Student: The target is an ASCH domain-containing protein from Bacillota, possibly just one domain of it: MKEQQMWREFISAHPEYQNKTYQAWSYGVEPDELARLTIENIKTATASAFEEYALENEALPEEGELNIILDANEEAVCITKTIKVTVIPFIEVSNEHAYKEGEGDRSLHYWRAVHKDFFNQSYTKKGLTFHEHIPVVCEEFEVIYK

The starting antibody Fv, with heavy (HC) and light (LC) chains each numbered sequentially, is: VH: EVQLVQSGAEVKKPGASVKVSCKASGYDFTLRIVYWVRQAPGQGLEWIGEILPEEGDTNFNEKFKSRATLTVDTSTSTAYLELSSLRSEDTAVYYCARRGVDDYWGQGTLVTVSS VL: DIQMTQSPSSLSASVGDRVTITCKASQNVDFGVAWFQQKPGKAPKGLIYSARLLLSGVPSRFSGSGSGTDFTLTISSLQPEDFATYYCQQFLSDTWTFGQGTKVEIK

A model of the two together, with the target as the first chain:
């Protein structure tokens, strides 16, 4: 099913959303596994680097935004609604957020190791320097259609 | 409501030490860095260092590293700055702060060092 | 240490004016600049984090821009409560440094 078809089905079942917009995208790493974790309500949060939004001159995610999650074949898996957006330094990301990301053993230790490596690589490619005080955009979301 | 409440003003002689307290309330103290900054009379701001209460990890301005000690007491949600071997140029208002997208500062503690 | 140099050191302005304060780092600090407001006898108050992120509760007339070595704080329409001293601060390096301050006075 493509995202446009899922959207039509969704607004047919939920007409209150017919005038809303959405973004469609797949997870950058392990798109099938992270999509599965999302539809199973194991992954209910995600994190991104604020400075990458600044480099691209992009708006931050906002509460109430709708996203269609795609799998590795770009097929629609579910629709999520952003519930909460918080921007905090990397070092201050909580164990609760790490648990909600649903990755690995769901510990803060695992989350920090994986995300430190991930952000360091992406920053280096963009000519930026990773450090533990970079602002991280923490989003919480819920599945509203699948 | 987030609050940072600091200890009262101190008068010290050169060579003494001072210990400034910063009691936090309204948030999970263990999860947020406490920053320490000072301001000498008529001067700008100067960063002293920071401490993450969860693990006790510290980072210091090199200028203060040999004389400053940052500690926390998580049972009372209180951060401490101790500055030793005081000199007259250490006369300043000392601030604790919690930084991020929410910004909270203590009211400041005047430390006067005079002979 | 990375030096942060503000311009101007002081300025006089009227309510309603657009005010622009600049901050230059002695070397690249990426987006690692914060801006603070301080009124006499009061603790500083944060305005901007990472050059462009407006802090919670800060009026939208405040904005930040820049990256690398050149940074700007803008007040689009100065209000009576905005007469204060403004500081920039870099936090990319291990030793964080503040600019010398810019005093904004009523004309």

Tutor: All the structures and outcomes here are model predictions, untested by experiment.

Student: Round one is LC F91R. Does predicted binding go up, down, or stay flat?

Tutor: Down, sharply. LC F91, in CDR-L3, rests against target H131, but with arginine the model cannot place the antibody reliably. A long, charged side chain may be a poor substitute for a ring beside that histidine. The starting design remains the baseline.

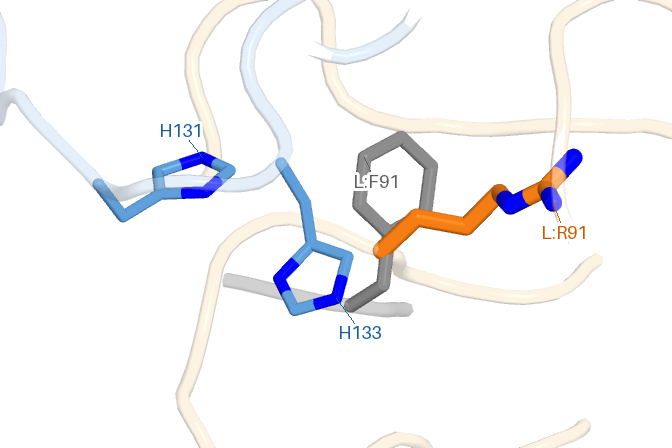
LC F91R near target H131 and H133, overlaid on the earlier pose, with the old side chain gray, the new one orange and target residues blue. Throughout, dashed lines are the polar contacts of just the one model drawn; some don't hold up in repeat predictions, and the text doesn't count them.

Student: Is the binder with HC L31F predicted to be weaker or stronger?

Tutor: Stronger. The leucine in CDR-H1 only grazes target E92 and S94, whereas phenylalanine lies against target N95 and L108. The larger ring probably buries surface that leucine cannot reach. This becomes the baseline.

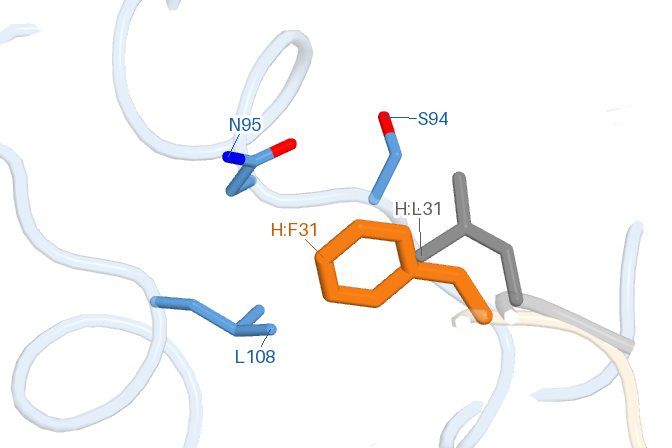
HC L31F with target S94, N95 and L108.

Student: With HC L52A and LC D30E, is modelled binding tightened or loosened?

Tutor: Seemingly neither. Shortening HC L52 in CDR-H2 gives up its contact with target I91. In CDR-L1, LC E30 keeps the aspartate's contact with target L128 and its hydrogen bond to the target T129 backbone, while adding packing and hydrogen bonding with T129. LC S50 also gains a hydrogen bond to target E51. Gains and losses may cancel, or both mutations may matter little. Neither is kept.

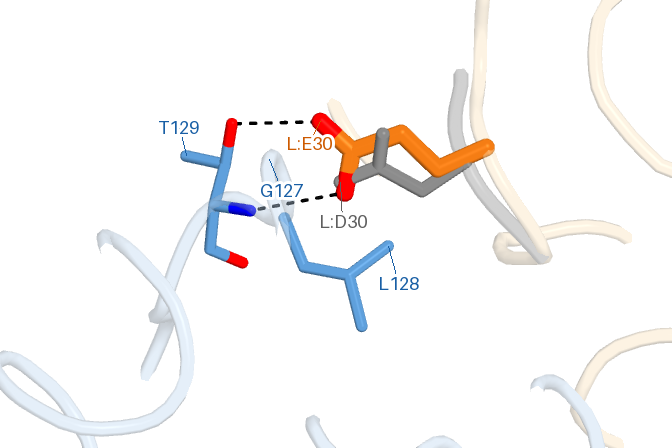
LC D30E with target G127, L128 and T129.

Student: Up, down, or flat: what is LC F31V expected to do to binding?

Tutor: Down, by a lot. This CDR-L1 ring spans target E51, A54, L55 and L128, while valine reaches only E51. LC S50 also loses contact with target F50. Small gains elsewhere do not compensate, which suggests this largely hydrophobic patch needs a bulky partner. The baseline stands.

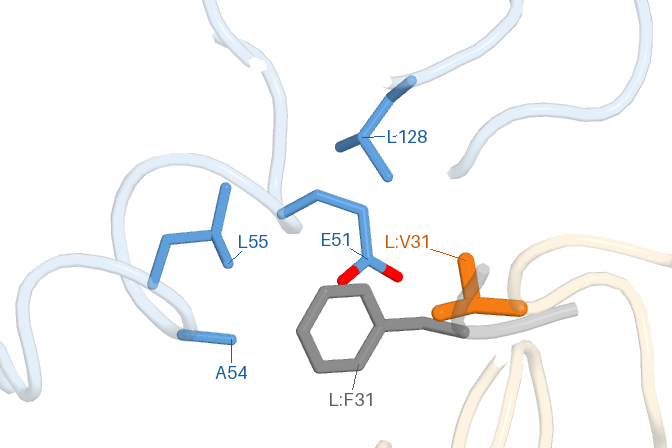
LC F31V with target E51, A54, L55 and L128.

Student: Weaker or stronger in the predictions: HC R32N together with LC S50M?

Tutor: Much weaker, with no dependable bound structure. In the baseline, HC R32 forms a salt bridge with target E92, and the small LC S50 of CDR-L2 fits against target F50 and P135. Asparagine removes the charge, and methionine may crowd its site. Either could be responsible, and both are dropped.

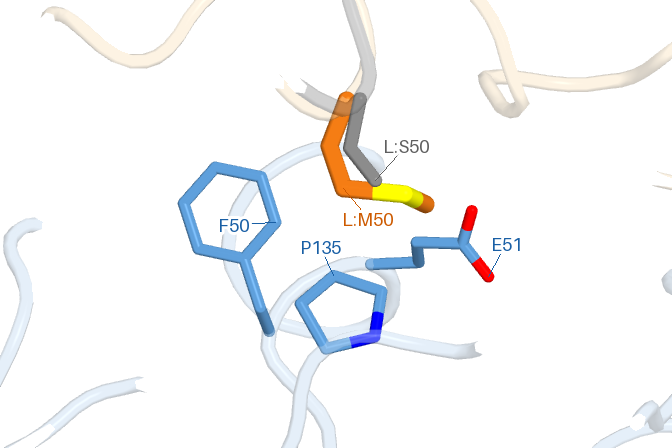
LC S50M overlaid on the earlier pose, with target F50, E51 and P135.

Student: Do HC E54R and LC D94F tighten or loosen predicted binding?

Tutor: They loosen it, by the look of it. HC E54 in CDR-H2 forms a salt bridge with target R112. Arginine there finds no lasting partner, plausibly because like charges repel, though HC E55 picks up a bridge to R112. LC F94 reaches target H133, which the aspartate did not, but LC W96 loses that histidine and LC F91 loses target H131. The blame cannot be divided, and the baseline stays.

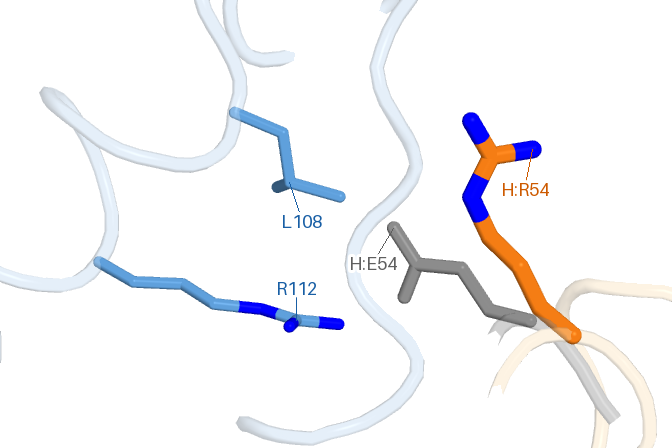
HC E54R with target L108 and R112.

Student: For LC Y49K, is computed binding up, down, or flat?

Tutor: Far down. This framework tyrosine sits against target P135 and hydrogen-bonds to the backbone of target H133. With lysine, no trustworthy complex emerges. Aromatic rings pair well with proline, and a flexible, charged chain probably cannot supply that surface. The tyrosine stays.

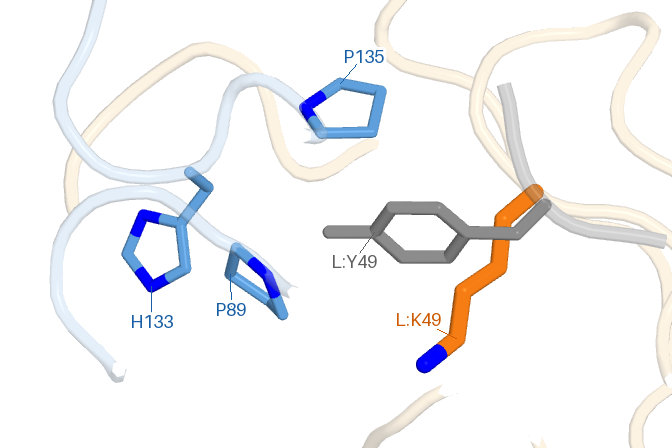
LC Y49K with target P89, H133 and P135.

Student: What about LC F91R, this time on the baseline carrying HC F31: weaker or stronger?

Tutor: Much weaker, the model predicts. Here the phenylalanine touches both target H131 and H133, and arginine again leaves the binding position unresolved. The improved heavy chain does not rescue the mutation, so it is discarded.

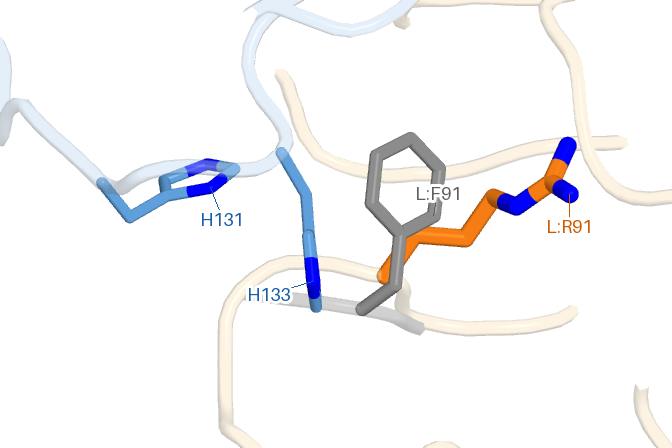
LC F91R with target H131 and H133.

Student: With HC V101E and LC G32N, is predicted binding tightened or loosened?

Tutor: Tightened, it appears. HC V101 in CDR-H3 simply touches target V87. Glutamate lies along target T86 and V87, hydrogen-bonding to the V87 backbone through both its own backbone and its side chain. LC G32 hardly meets target E51, whereas asparagine hydrogen-bonds to target E51 and H131. HC Y35 also gains a hydrogen bond to target E92.

There are costs: LC F31 leaves target L128, LC Y49 loses its hydrogen bond, and LC D30 sits near the like charge of target E51. The new polar contacts presumably outweigh these, though neither mutation can take sole credit. Both enter the baseline.

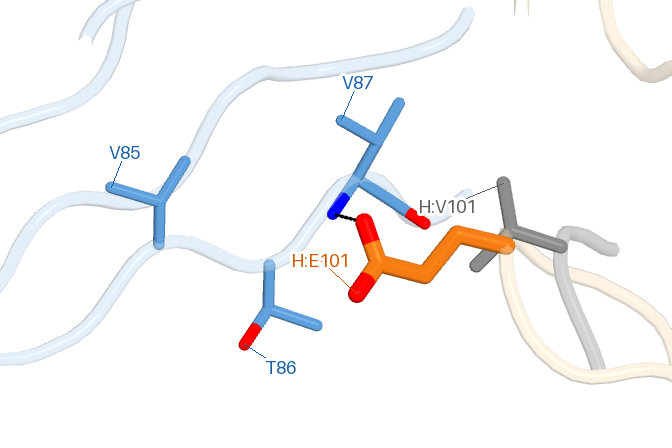
HC V101E with target V85, T86 and V87.

Student: Up, down, or flat: how do HC E101R and LC F91V affect modelled binding?

Tutor: Steeply down, and the model settles on no convincing arrangement. Arginine cannot accept a backbone hydrogen bond from target V87 through its side chain as glutamate can. LC F91 by now only brushes target H131, H133 and P135, but its ring might support the surrounding loops in a way valine cannot. The two effects are inseparable, and neither mutation is kept.

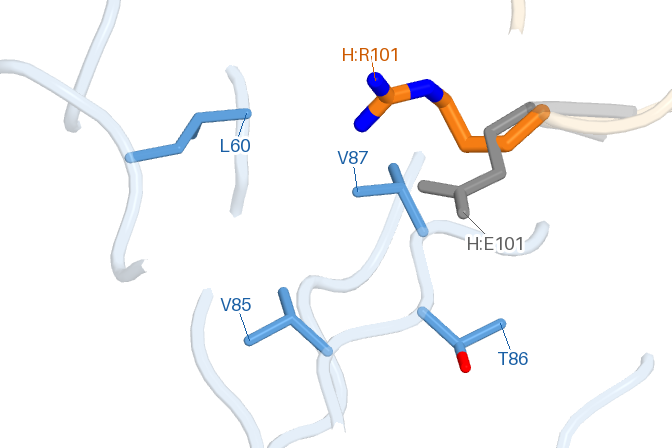
HC E101R with target L60, V85, T86 and V87.

Student: Is HC I33L expected to make the binder weaker or stronger?

Tutor: Neither. At this CDR-H1 position, both residues nestle against target I91 and E92 and make a backbone hydrogen bond to E92. Similar size and hydrophobicity seem sufficient. The baseline keeps isoleucine.

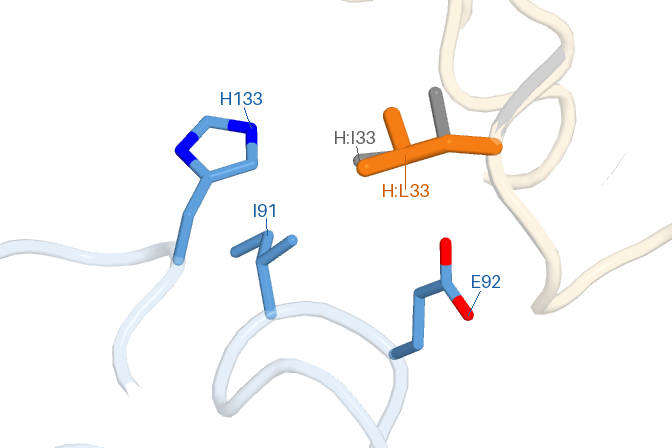
HC I33L with target I91, E92 and H133.

Student: With LC L92F and LC T95P, does the prediction tighten or loosen?

Tutor: It tightens, although the contacts do not show why. In CDR-L3, LC F92 meets target T129 just as leucine does, and neither threonine nor proline at LC 95 holds a contact with the target. The ring might cover T129 better, or proline might stiffen the loop. Both join the baseline.

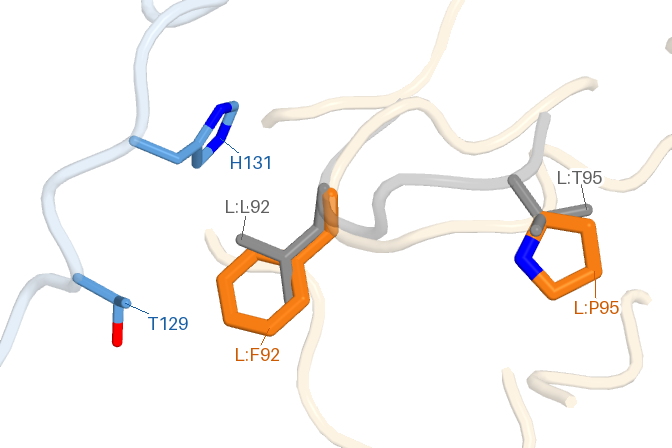
LC L92F and LC T95P with target T129 and H131.

Student: For LC F91Y with LC F92S, is predicted binding up, down, or flat?

Tutor: Down, heavily, with no reliable placement on the target. Serine removes the ring that covers target T129, while tyrosine adds a hydroxyl near target H131, H133 and P135, where it may not fit. Every replacement of LC F91 so far has fared badly, but only arginine appears on its own. The baseline is unchanged.

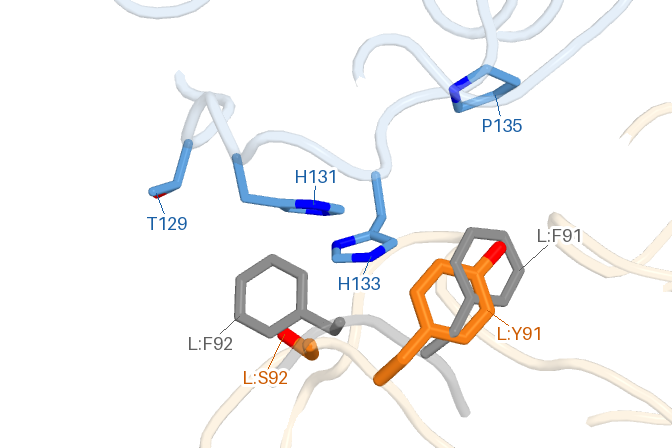
LC F91Y and LC F92S with target T129, H131, H133 and P135.

Student: Weaker or stronger, as computed: LC N32K with LC F92Y?

Tutor: Weaker. Lysine trades the asparagine's hydrogen bonds to target E51 and H131 for packing against both, a salt bridge to E51 and a hydrogen bond to the target T129 backbone. Tyrosine keeps the T129 contact and adds hydrogen bonds to it and to target H131. HC I33 reaches target H133, while HC Y35 loses its bond to target E92. These mostly richer contacts do not explain the decline, though burying polar groups may cost more than it returns. Both mutations are dropped.

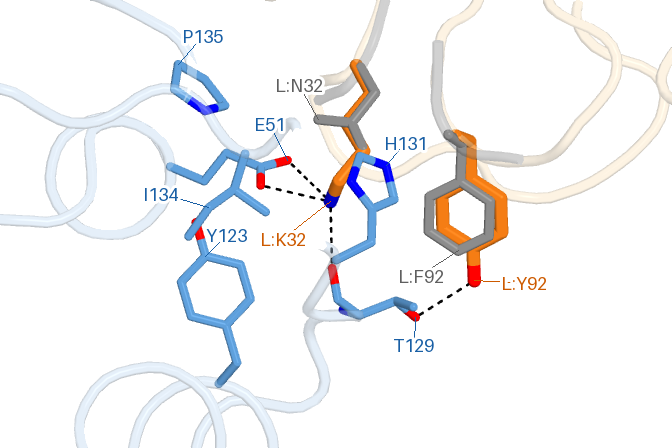
LC N32K and LC F92Y with target E51, Y123, T129, H131, I134 and P135.

Student: With HC R99Y and LC R52P, is modelled binding tightened or loosened?

Tutor: Seemingly neither. HC 99, in CDR-H3, only skims target P89 and E92 with either residue. LC R52, in CDR-L2, touches target F50 and A54 and hydrogen-bonds to target N57, while proline retains only F50. HC Y35 again loses its bond to target E92. New contacts may offset this: LC F31 with target L128, LC Y49 with target P89, and LC F91 with target P135. The baseline stays.

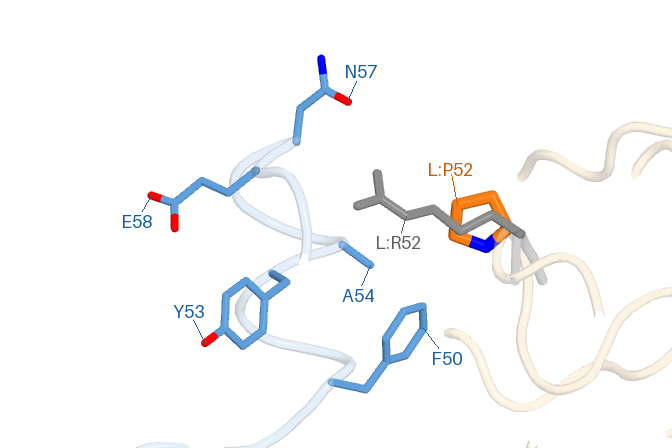
LC R52P with target F50, Y53, A54, N57 and E58.

Student: Which design comes out best overall?

Tutor: The one carrying HC L31F, HC V101E, LC G32N, LC L92F and LC T95P. It is predicted to bind far better than the start, with a confidently modelled interface: VH: EVQLVQSGAEVKKPGASVKVSCKASGYDFTFRIVYWVRQAPGQGLEWIGEILPEEGDTNFNEKFKSRATLTVDTSTSTAYLELSSLRSEDTAVYYCARRGEDDYWGQGTLVTVSS VL: DIQMTQSPSSLSASVGDRVTITCKASQNVDFNVAWFQQKPGKAPKGLIYSARLLLSGVPSRFSGSGSGTDFTLTISSLQPEDFATYYCQQFFSDPWTFGQGTKVEIK

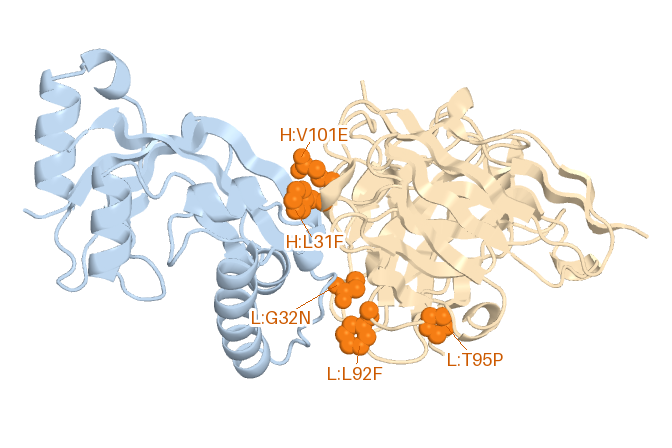
The final complex, with the target pale blue, the binder pale orange and side chains that differ from the start as orange spheres.

Student: What does this target want from a binder?

Tutor: The predictions favor aromatic rings at several sites: HC F31 against target N95 and L108, LC F31 against target A54 and L55, LC Y49 against target P135, and LC F91 near target H131 and H133. Either isoleucine or leucine suits HC 33, beside target I91.

Other preferences are less certain because they come from paired mutations. They include a positive HC R32 for target E92, a negative HC E54 for target R112, HC E101 along the target V87 backbone, and a neutral, polar LC N32 between target E51 and H131. The predictions also favor a small LC S50 by target F50, and LC F92 over target T129 together with LC P95.

They argue against shrinking LC F31 or putting positive charges in place of LC Y49 and LC F91. More tentatively, they discourage reversing the acidic HC 54 and HC 101, and show that extra hydrogen bonds or salt bridges need not improve predicted binding.